# Designing a nanobody against a bacterial YgiT-type zinc finger domain-containing protein

Target, from a bacterial YgiT-type zinc finger domain-containing protein: MTTNFRQETFIEQNVTYTLEFDGKFFIIENVPARVCQETGESLFSPETVERIQEIIWQNKSPKRVIKTPVY

Starting nanobody, numbered sequentially along the chain: EVQLVESGGGLVQAGGSLRLSCAASGFTFRYYMMGWYRQAPGKQRVVVASILISGSTHYSNSVKGRFTISRDNAKNTVYLQMNSLKPEDTAVYYCAKEKISAGEGSSGGGTYWGQGTQVTVSS

Here is the predicted structure of the unmutated complex.
């Protein structure tokens, strides 16, 4: 049920999440989130957070690697 | 506001043990991955151990089998039990609150660090 209370609308969608952990940068695609349409804020379930945390520690084989400039 | 206060560091002989504690406040502790990092003189700060919101633990290869991270969500405290200490473990040890959290909007922000506690292992 969508509510307009406080003019915030959340929808479920997949997002790309990026983070730095221990000097390494990760891009995690297709992360399920609830996203505020007004602010762009993403909320993640405990299960999703746990999965991200396991990915960054286990160093699973990435589906691809990209080069990015450093300034 | 977020506060992380480490204690339990000190001077110990090689082969000895120490237990570090980190008292946390200013956030919903059980929702965050917590960790211990260390910084040896002239080196970058590196992760030693992490404990996930589920309680699962991970360790760097250099400390596996010797160090144990744990948490007490009722006391908002994370611990590091360090056994079989070596001179190479000499460093400032930092408690860390990691970025991502469950159930809260956690955009922005990075790892929060405590002030650190010195551990010195003599040969």

Every structure and binding outcome described here was computed, and none was measured in an experiment.

## 1. Positions 52 and 102

Given L to W at position 52 in CDR2 and A to I at position 102 in CDR3, the model expected diminished binding relative to the starting nanobody. Both mutations added hydrophobic bulk to the binding loops. Neither design could be placed reliably on the target, so no contacts explained the decline. The starting design remained the incumbent, the best so far.

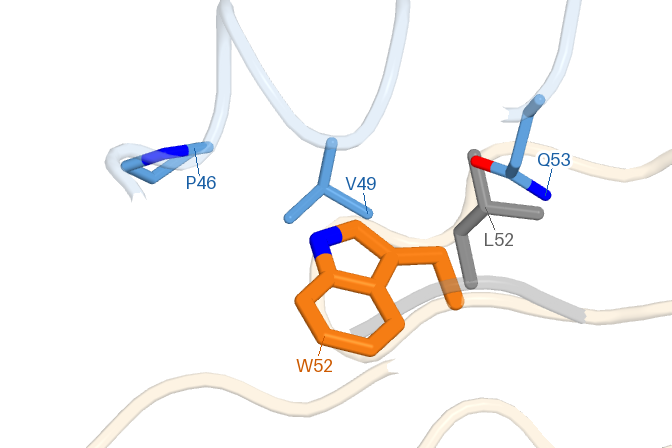
L to W at position 52 near target P46, V49 and Q53, with the old binder overlaid on the new pose, the old side chain gray, the new one orange and target residues blue. These views use one predicted model apiece and draw its polar contacts as dashes; the text follows the consensus of the predictions, so the two can differ.

## 2. Positions 50, 52 and 99

With S to T at position 50, L to F at position 52 and K to Q at position 99, the binder was predicted to hold the target about as tightly as before. The candidate enlarged two CDR2 side chains and removed a positive charge from CDR3, but its placement was still uncertain. The incumbent stayed.

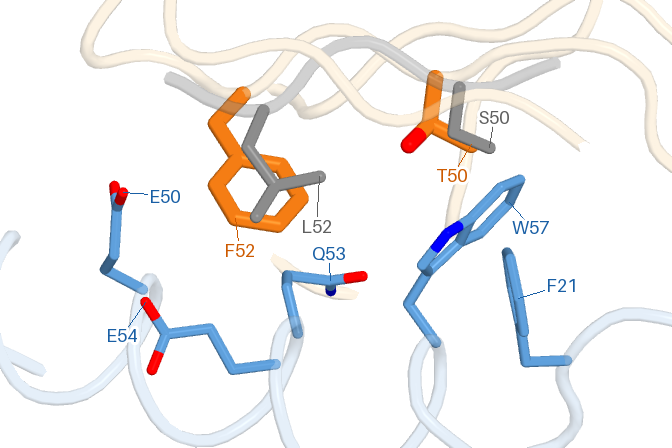
L to F at position 52 and S to T at position 50, with target E50, Q53 and W57.

## 3. Positions 56, 101 and 103

Following S to N at position 56, S to G at position 101 and G to Y at position 103, predicted binding was greatly enhanced, and a well-defined complex emerged. In CDR2, binder N56 hydrogen-bonded to E50 on the target's helix. In CDR3, binder Y103 rested against target P46 and formed a backbone-to-backbone hydrogen bond with target F44, while binder G101 grazed target F44 and V49.

Glycine, lacking a side chain, may have let the loop bend close enough to pair with the target's backbone, although the three mutations could not be credited separately. This candidate became the incumbent.

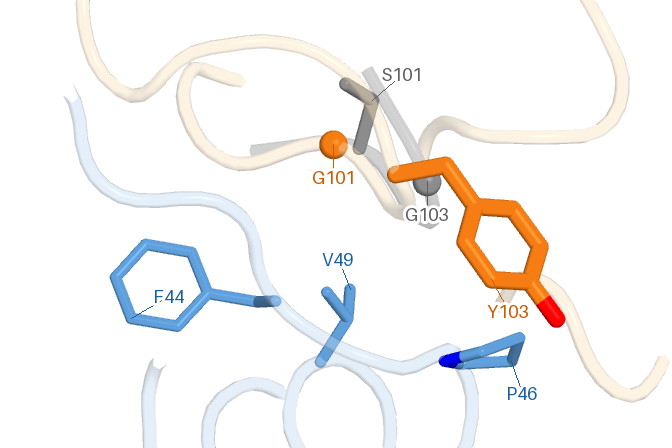
G to Y at position 103 and S to G at position 101, with target F44, P46 and V49.

## 4. Positions 33, 105 and 108

Given M to N at position 33, G to N at position 105 and G to D at position 108, the model expected improved binding. In CDR1, M33 had lain against target F21 and Q53. The shorter N33 kept touching Q53 and hydrogen-bonded both to it and to the backbone of target V49. Binder S50 also gained a hydrogen bond to Q53.

Binder N105 packed against target E41 where glycine had offered a backbone hydrogen bond, binder S106 left target S42, and binder D108 found no lasting partner. The richer polar network at the helix may have helped. All three mutations were carried forward.

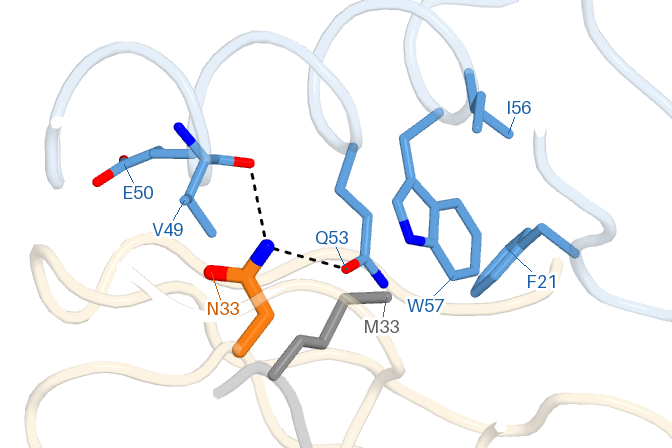
M to N at position 33, with target F21, V49 and Q53.

## 5. Positions 59, 101 and 104

With Y to D at position 59, G to L at position 101 and E to R at position 104, the binder was predicted to bind far less tightly. The old residues had made only glancing contacts: Y59 with target W57, G101 with target F44 and V49, and E104 with target L43. The candidate had no dependable placement and was discarded. Leucine may have crowded the loop, or the charge changes may have unsettled it.

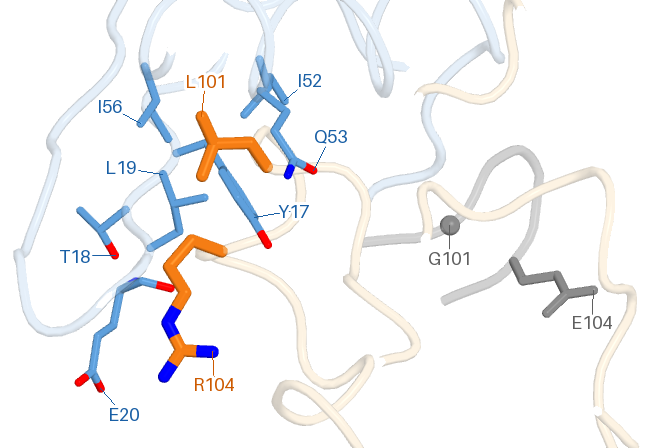
G to L at position 101 and E to R at position 104, overlaid on the earlier pose near target Y17, L19 and I52.

## 6. Positions 101, 102 and 105

Following G to S at position 101, A to D at position 102 and N to G at position 105, modelled binding was sharply reduced. Binder A102 had sat against target P46 and binder N105 against target E41, but the complex was now poorly defined. Burying a charged aspartate beside proline could have been costly, as could losing the flexibility of binder G101. The incumbent was kept.

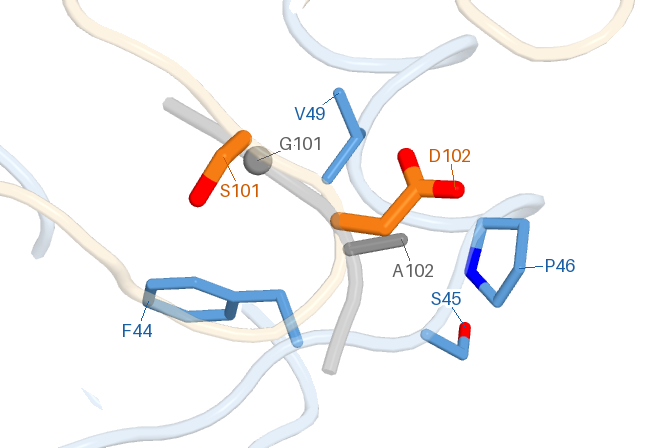
A to D at position 102 and G to S at position 101, with target F44, P46 and V49.

## 7. Positions 52, 56 and 99

Given L to H at position 52, N to E at position 56 and K to L at position 99, the model expected greatly diminished binding. In the incumbent, L52 had covered target E50, Q53 and E54, N56 had hydrogen-bonded to target E54, and K99 had brushed target Y17 and T18. The candidate could not be positioned with confidence and was dropped. Repulsion between the new glutamate and the acidic helix face was one plausible cause.

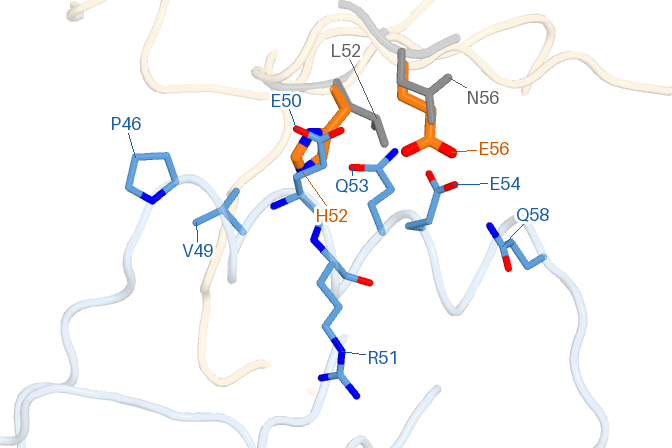
L to H at position 52 and N to E at position 56, overlaid on the earlier pose near target E50, Q53 and E54.

## 8. Positions 102 and 110

With A to F at position 102 and G to H at position 110, the binder appeared in the model to bind much less tightly. Binder A102 had contacted target P46, whereas binder G110 had no consistent partner. The ring might have fitted poorly in this background, or CDR3 might have needed glycine to keep its shape. With no trustworthy complex, contacts could not settle the matter. The incumbent stood.

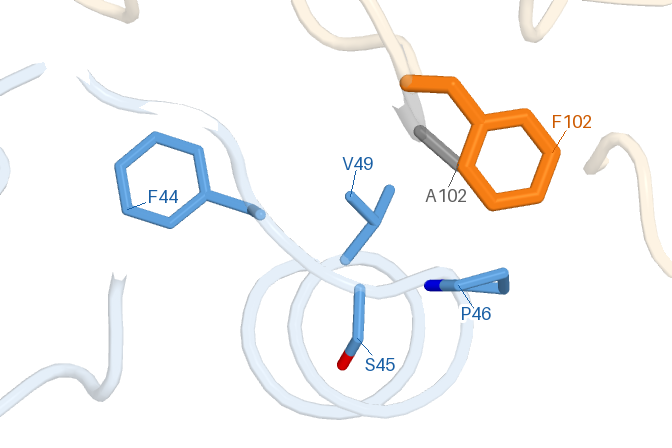
A to F at position 102, with target F44, S45, P46 and V49.

## 9. Positions 33, 102 and 105

Following N to M at position 33, A to M at position 102 and N to G at position 105, predicted binding was essentially unaltered. Binder M33 traded asparagine's hydrogen bonds for packing against target F21 and Q53, binder G105 let go of target E41, and CDR2 lost contacts with target E50 and Q53.

In return, binder M102 paired its backbone with target F44 while still touching P46, and binder I100 settled against target L19 and I52. Gains and losses seemed to cancel, and the incumbent was retained.

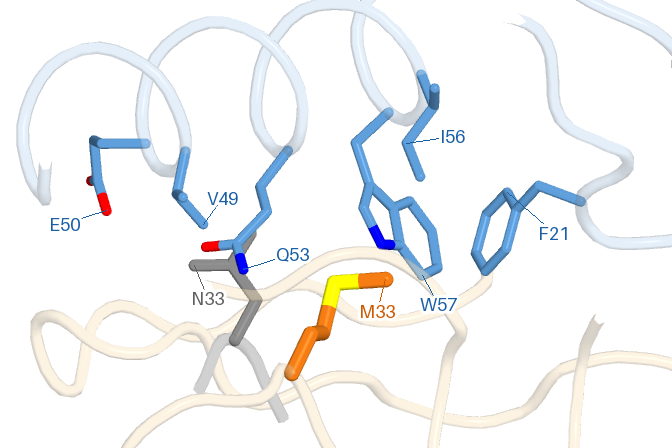
N to M at position 33, with target F21, V49 and Q53.

## 10. Positions 33, 98 and 105

Given N to V at position 33, E to D at position 98 and N to H at position 105, the model expected diminished binding. Binder V33 still touched target Q53, but its side chain could not hydrogen-bond. Binder D98 bonded to Q53 instead of packing against target F21, and binder H105 bonded to target E41 and reached L43.

Elsewhere, binder S50 lost its bond to target Q53 and binder H58 its packing against target E54. The new hydrogen bonds apparently did not repay these losses, and the candidate was set aside.

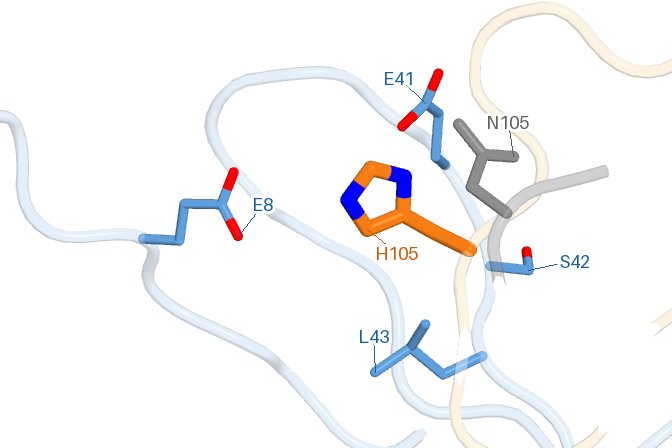
N to H at position 105, with target E41, S42 and L43.

## 11. Positions 52 and 102

With L to T at position 52 and A to F at position 102, the binder was predicted to bind more tightly. Binder T52 kept leucine's packing against target E50 and Q53 and added a hydrogen bond to E50, a natural partner for a hydroxyl. Binder F102 lay against target L43, where alanine had touched P46, and paired its backbone with target F44.

Binder I100 gained contact with target L19 and I52, and binder Y103 bonded to target E41, although binder N33 and S50 gave up some helix contacts. Since F102 had also appeared in candidate 8, its value probably depended on the accompanying mutation. This candidate became the incumbent.

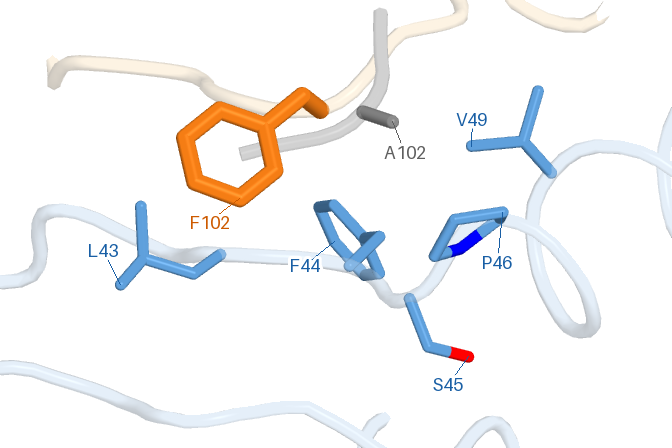
A to F at position 102, with target L43, F44 and P46.

## 12. Positions 58, 99 and 100

Following H to F at position 58, K to D at position 99 and I to V at position 100, computed binding was greatly reduced. Binder H58 had bonded to target E54 and leaned on W57, binder K99 had bonded to the backbone of target T18, and binder I100 had nestled among target L19, V49 and I52.

No reliable complex remained. Phenylalanine's lack of a polar group, the reversed charge and valine's shorter reach could each have contributed. The incumbent stayed.

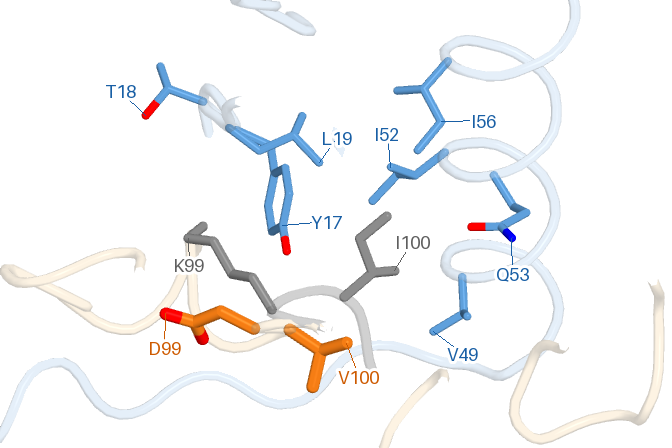
I to V at position 100 and K to D at position 99, overlaid on the earlier pose near target T18, L19 and I52.

## 13. Positions 99 and 104

Given K to D at position 99 and E to N at position 104, the model expected much weaker binding. Binder D99 merely skimmed target Y17 and T18, losing lysine's hydrogen bond to the T18 backbone. Binder N104 kept the backbone pairing with target S42 and the contact with F44, but lost glutamate's hydrogen bond and packing with target Y17. Binder I100 shifted from target V49 to Y17.

Backbone pairing thus seemed unable to make up for a looser hold on the target strand bearing Y17 and T18. Neither mutation was kept.

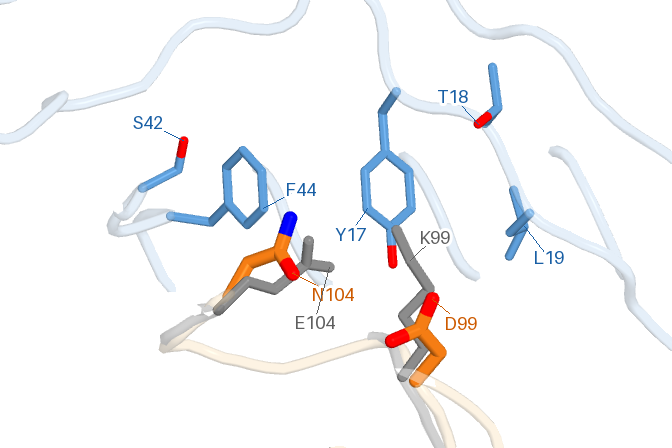
E to N at position 104 and K to D at position 99, with target Y17, T18, S42 and F44.

## 14. Positions 58 and 103

With H to I at position 58 and Y to S at position 103, the binder was predicted to bind far less tightly. Both original rings had combined hydrogen bonding with packing, H58 at target E54 and W57, and Y103 at target E41 and L43. Isoleucine offered no polar group and serine little surface, which may be why the placement became uncertain. The incumbent was unchanged.

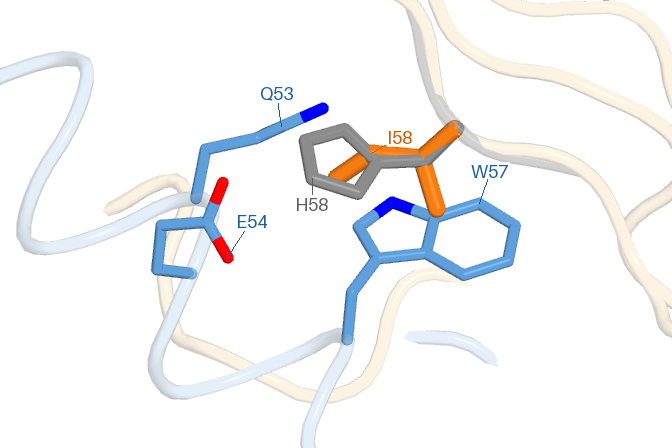
H to I at position 58, overlaid on the earlier pose near target Q53, E54 and W57.

## 15. Positions 54, 100 and 103

Following S to M at position 54, I to V at position 100 and Y to L at position 103, modelled binding fell steeply. Binder S54 had only brushed target P46 and E50, so suspicion fell more on CDR3. Valine trimmed the side chain facing target L19, V49 and I52, and leucine lacked tyrosine's hydroxyl for target E41. Without a well-defined complex this remained an inference, and the candidate was dropped.

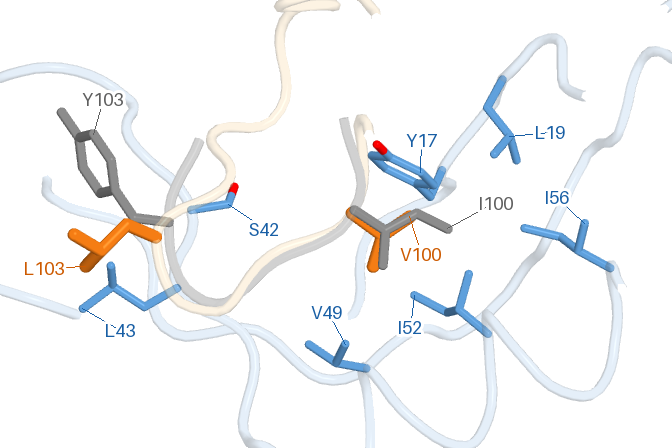
I to V at position 100 and Y to L at position 103, with target L19, L43, V49 and I52.

## 16. Positions 56 and 102

Given N to S at position 56 and F to A at position 102, both returns to starting residues, the model expected diminished binding. Binder S56 kept a hydrogen bond to target E50 but no longer packed against it. Binder A102 went back to target P46, giving up L43 and the backbone bond with F44, and binder Y103 lost its hold on target E41.

New contacts, including a bond from binder S54 to target E50, apparently fell short. Phenylalanine may have helped align CDR3 with the target strand. The incumbent stood.

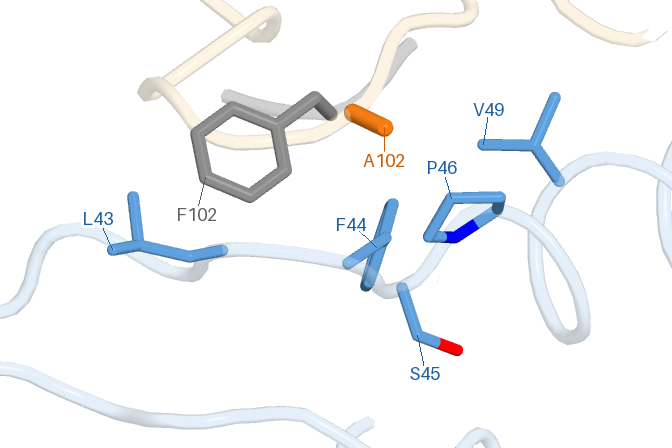
F to A at position 102, with target L43, F44 and P46.

## 17. Positions 33, 52 and 101

With N to M at position 33, T to L at position 52 and G to S at position 101, the binder was predicted to bind much less tightly. Binder M33 packed against target F21 and Q53 without asparagine's hydrogen bond, and binder L52 lost threonine's bond to target E50. Binder S101 only grazed target V49, while binder F102 left target L43 and binder E104 lost its bond to target Y17.

M33 and L52 had both been tolerated in candidate 9, which suggested, without proving, that serine disturbed CDR3. The incumbent was kept.

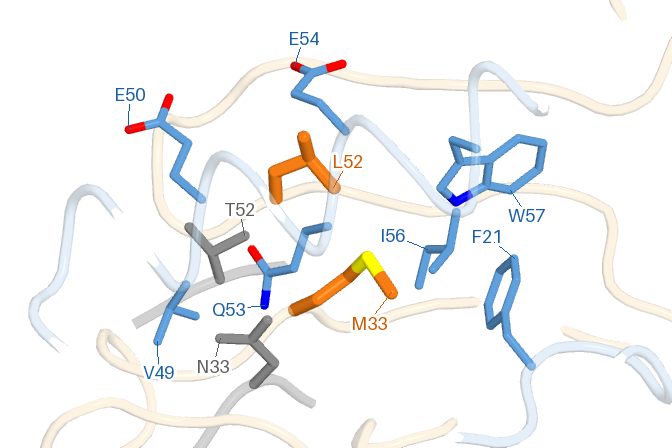
T to L at position 52 and N to M at position 33, with target F21, E50 and Q53.

## The resulting design and the target's preferences

The best design overall was candidate 11: EVQLVESGGGLVQAGGSLRLSCAASGFTFRYYNMGWYRQAPGKQRVVVASITISGNTHYSNSVKGRFTISRDNAKNTVYLQMNSLKPEDTAVYYCAKEKIGFYENSSDGGTYWGQGTQVTVSS

It combined the mutations of candidates 3, 4 and 11, and had a confidently modelled interface with far better predicted binding than the start.

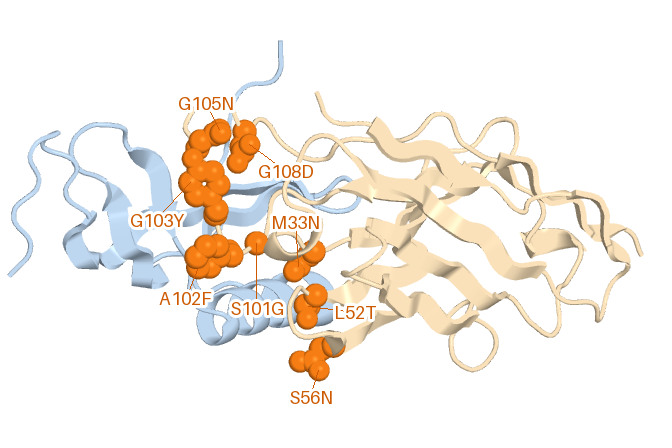
The whole final complex, with the target pale blue, the binder pale orange and side chains that differ from the start as orange spheres.

In CDR3, the predictions favored a loop whose backbone paired with target S42 and F44, through binder E104 and F102. They favored glycine at 101, aromatic rings at 102 and 103 over target L43, and a tyrosine at 103 that also bonded to target E41. Isoleucine at 100 suited the hydrophobic patch of target L19, V49 and I52, with lysine at 99 holding the backbone of target T18 and glutamate at 104 holding target Y17.

Along the helix, they favored polar hydrogen-bonding side chains: binder N33 for target Q53, binder T52 and N56 for target E50, and binder H58 for target E54. Binder I53 covered target V49, while binder S50, H58 and framework V47 gathered around target W57, with V47 also meeting target F21 and D22.

The predictions disfavored candidates that replaced binder G101, shortened I100, removed the rings at 58 or 103, gave up E104, or placed acidic residues at 56, 99 or 102. Because every candidate carried several mutations, each of these preferences was inferred from combinations.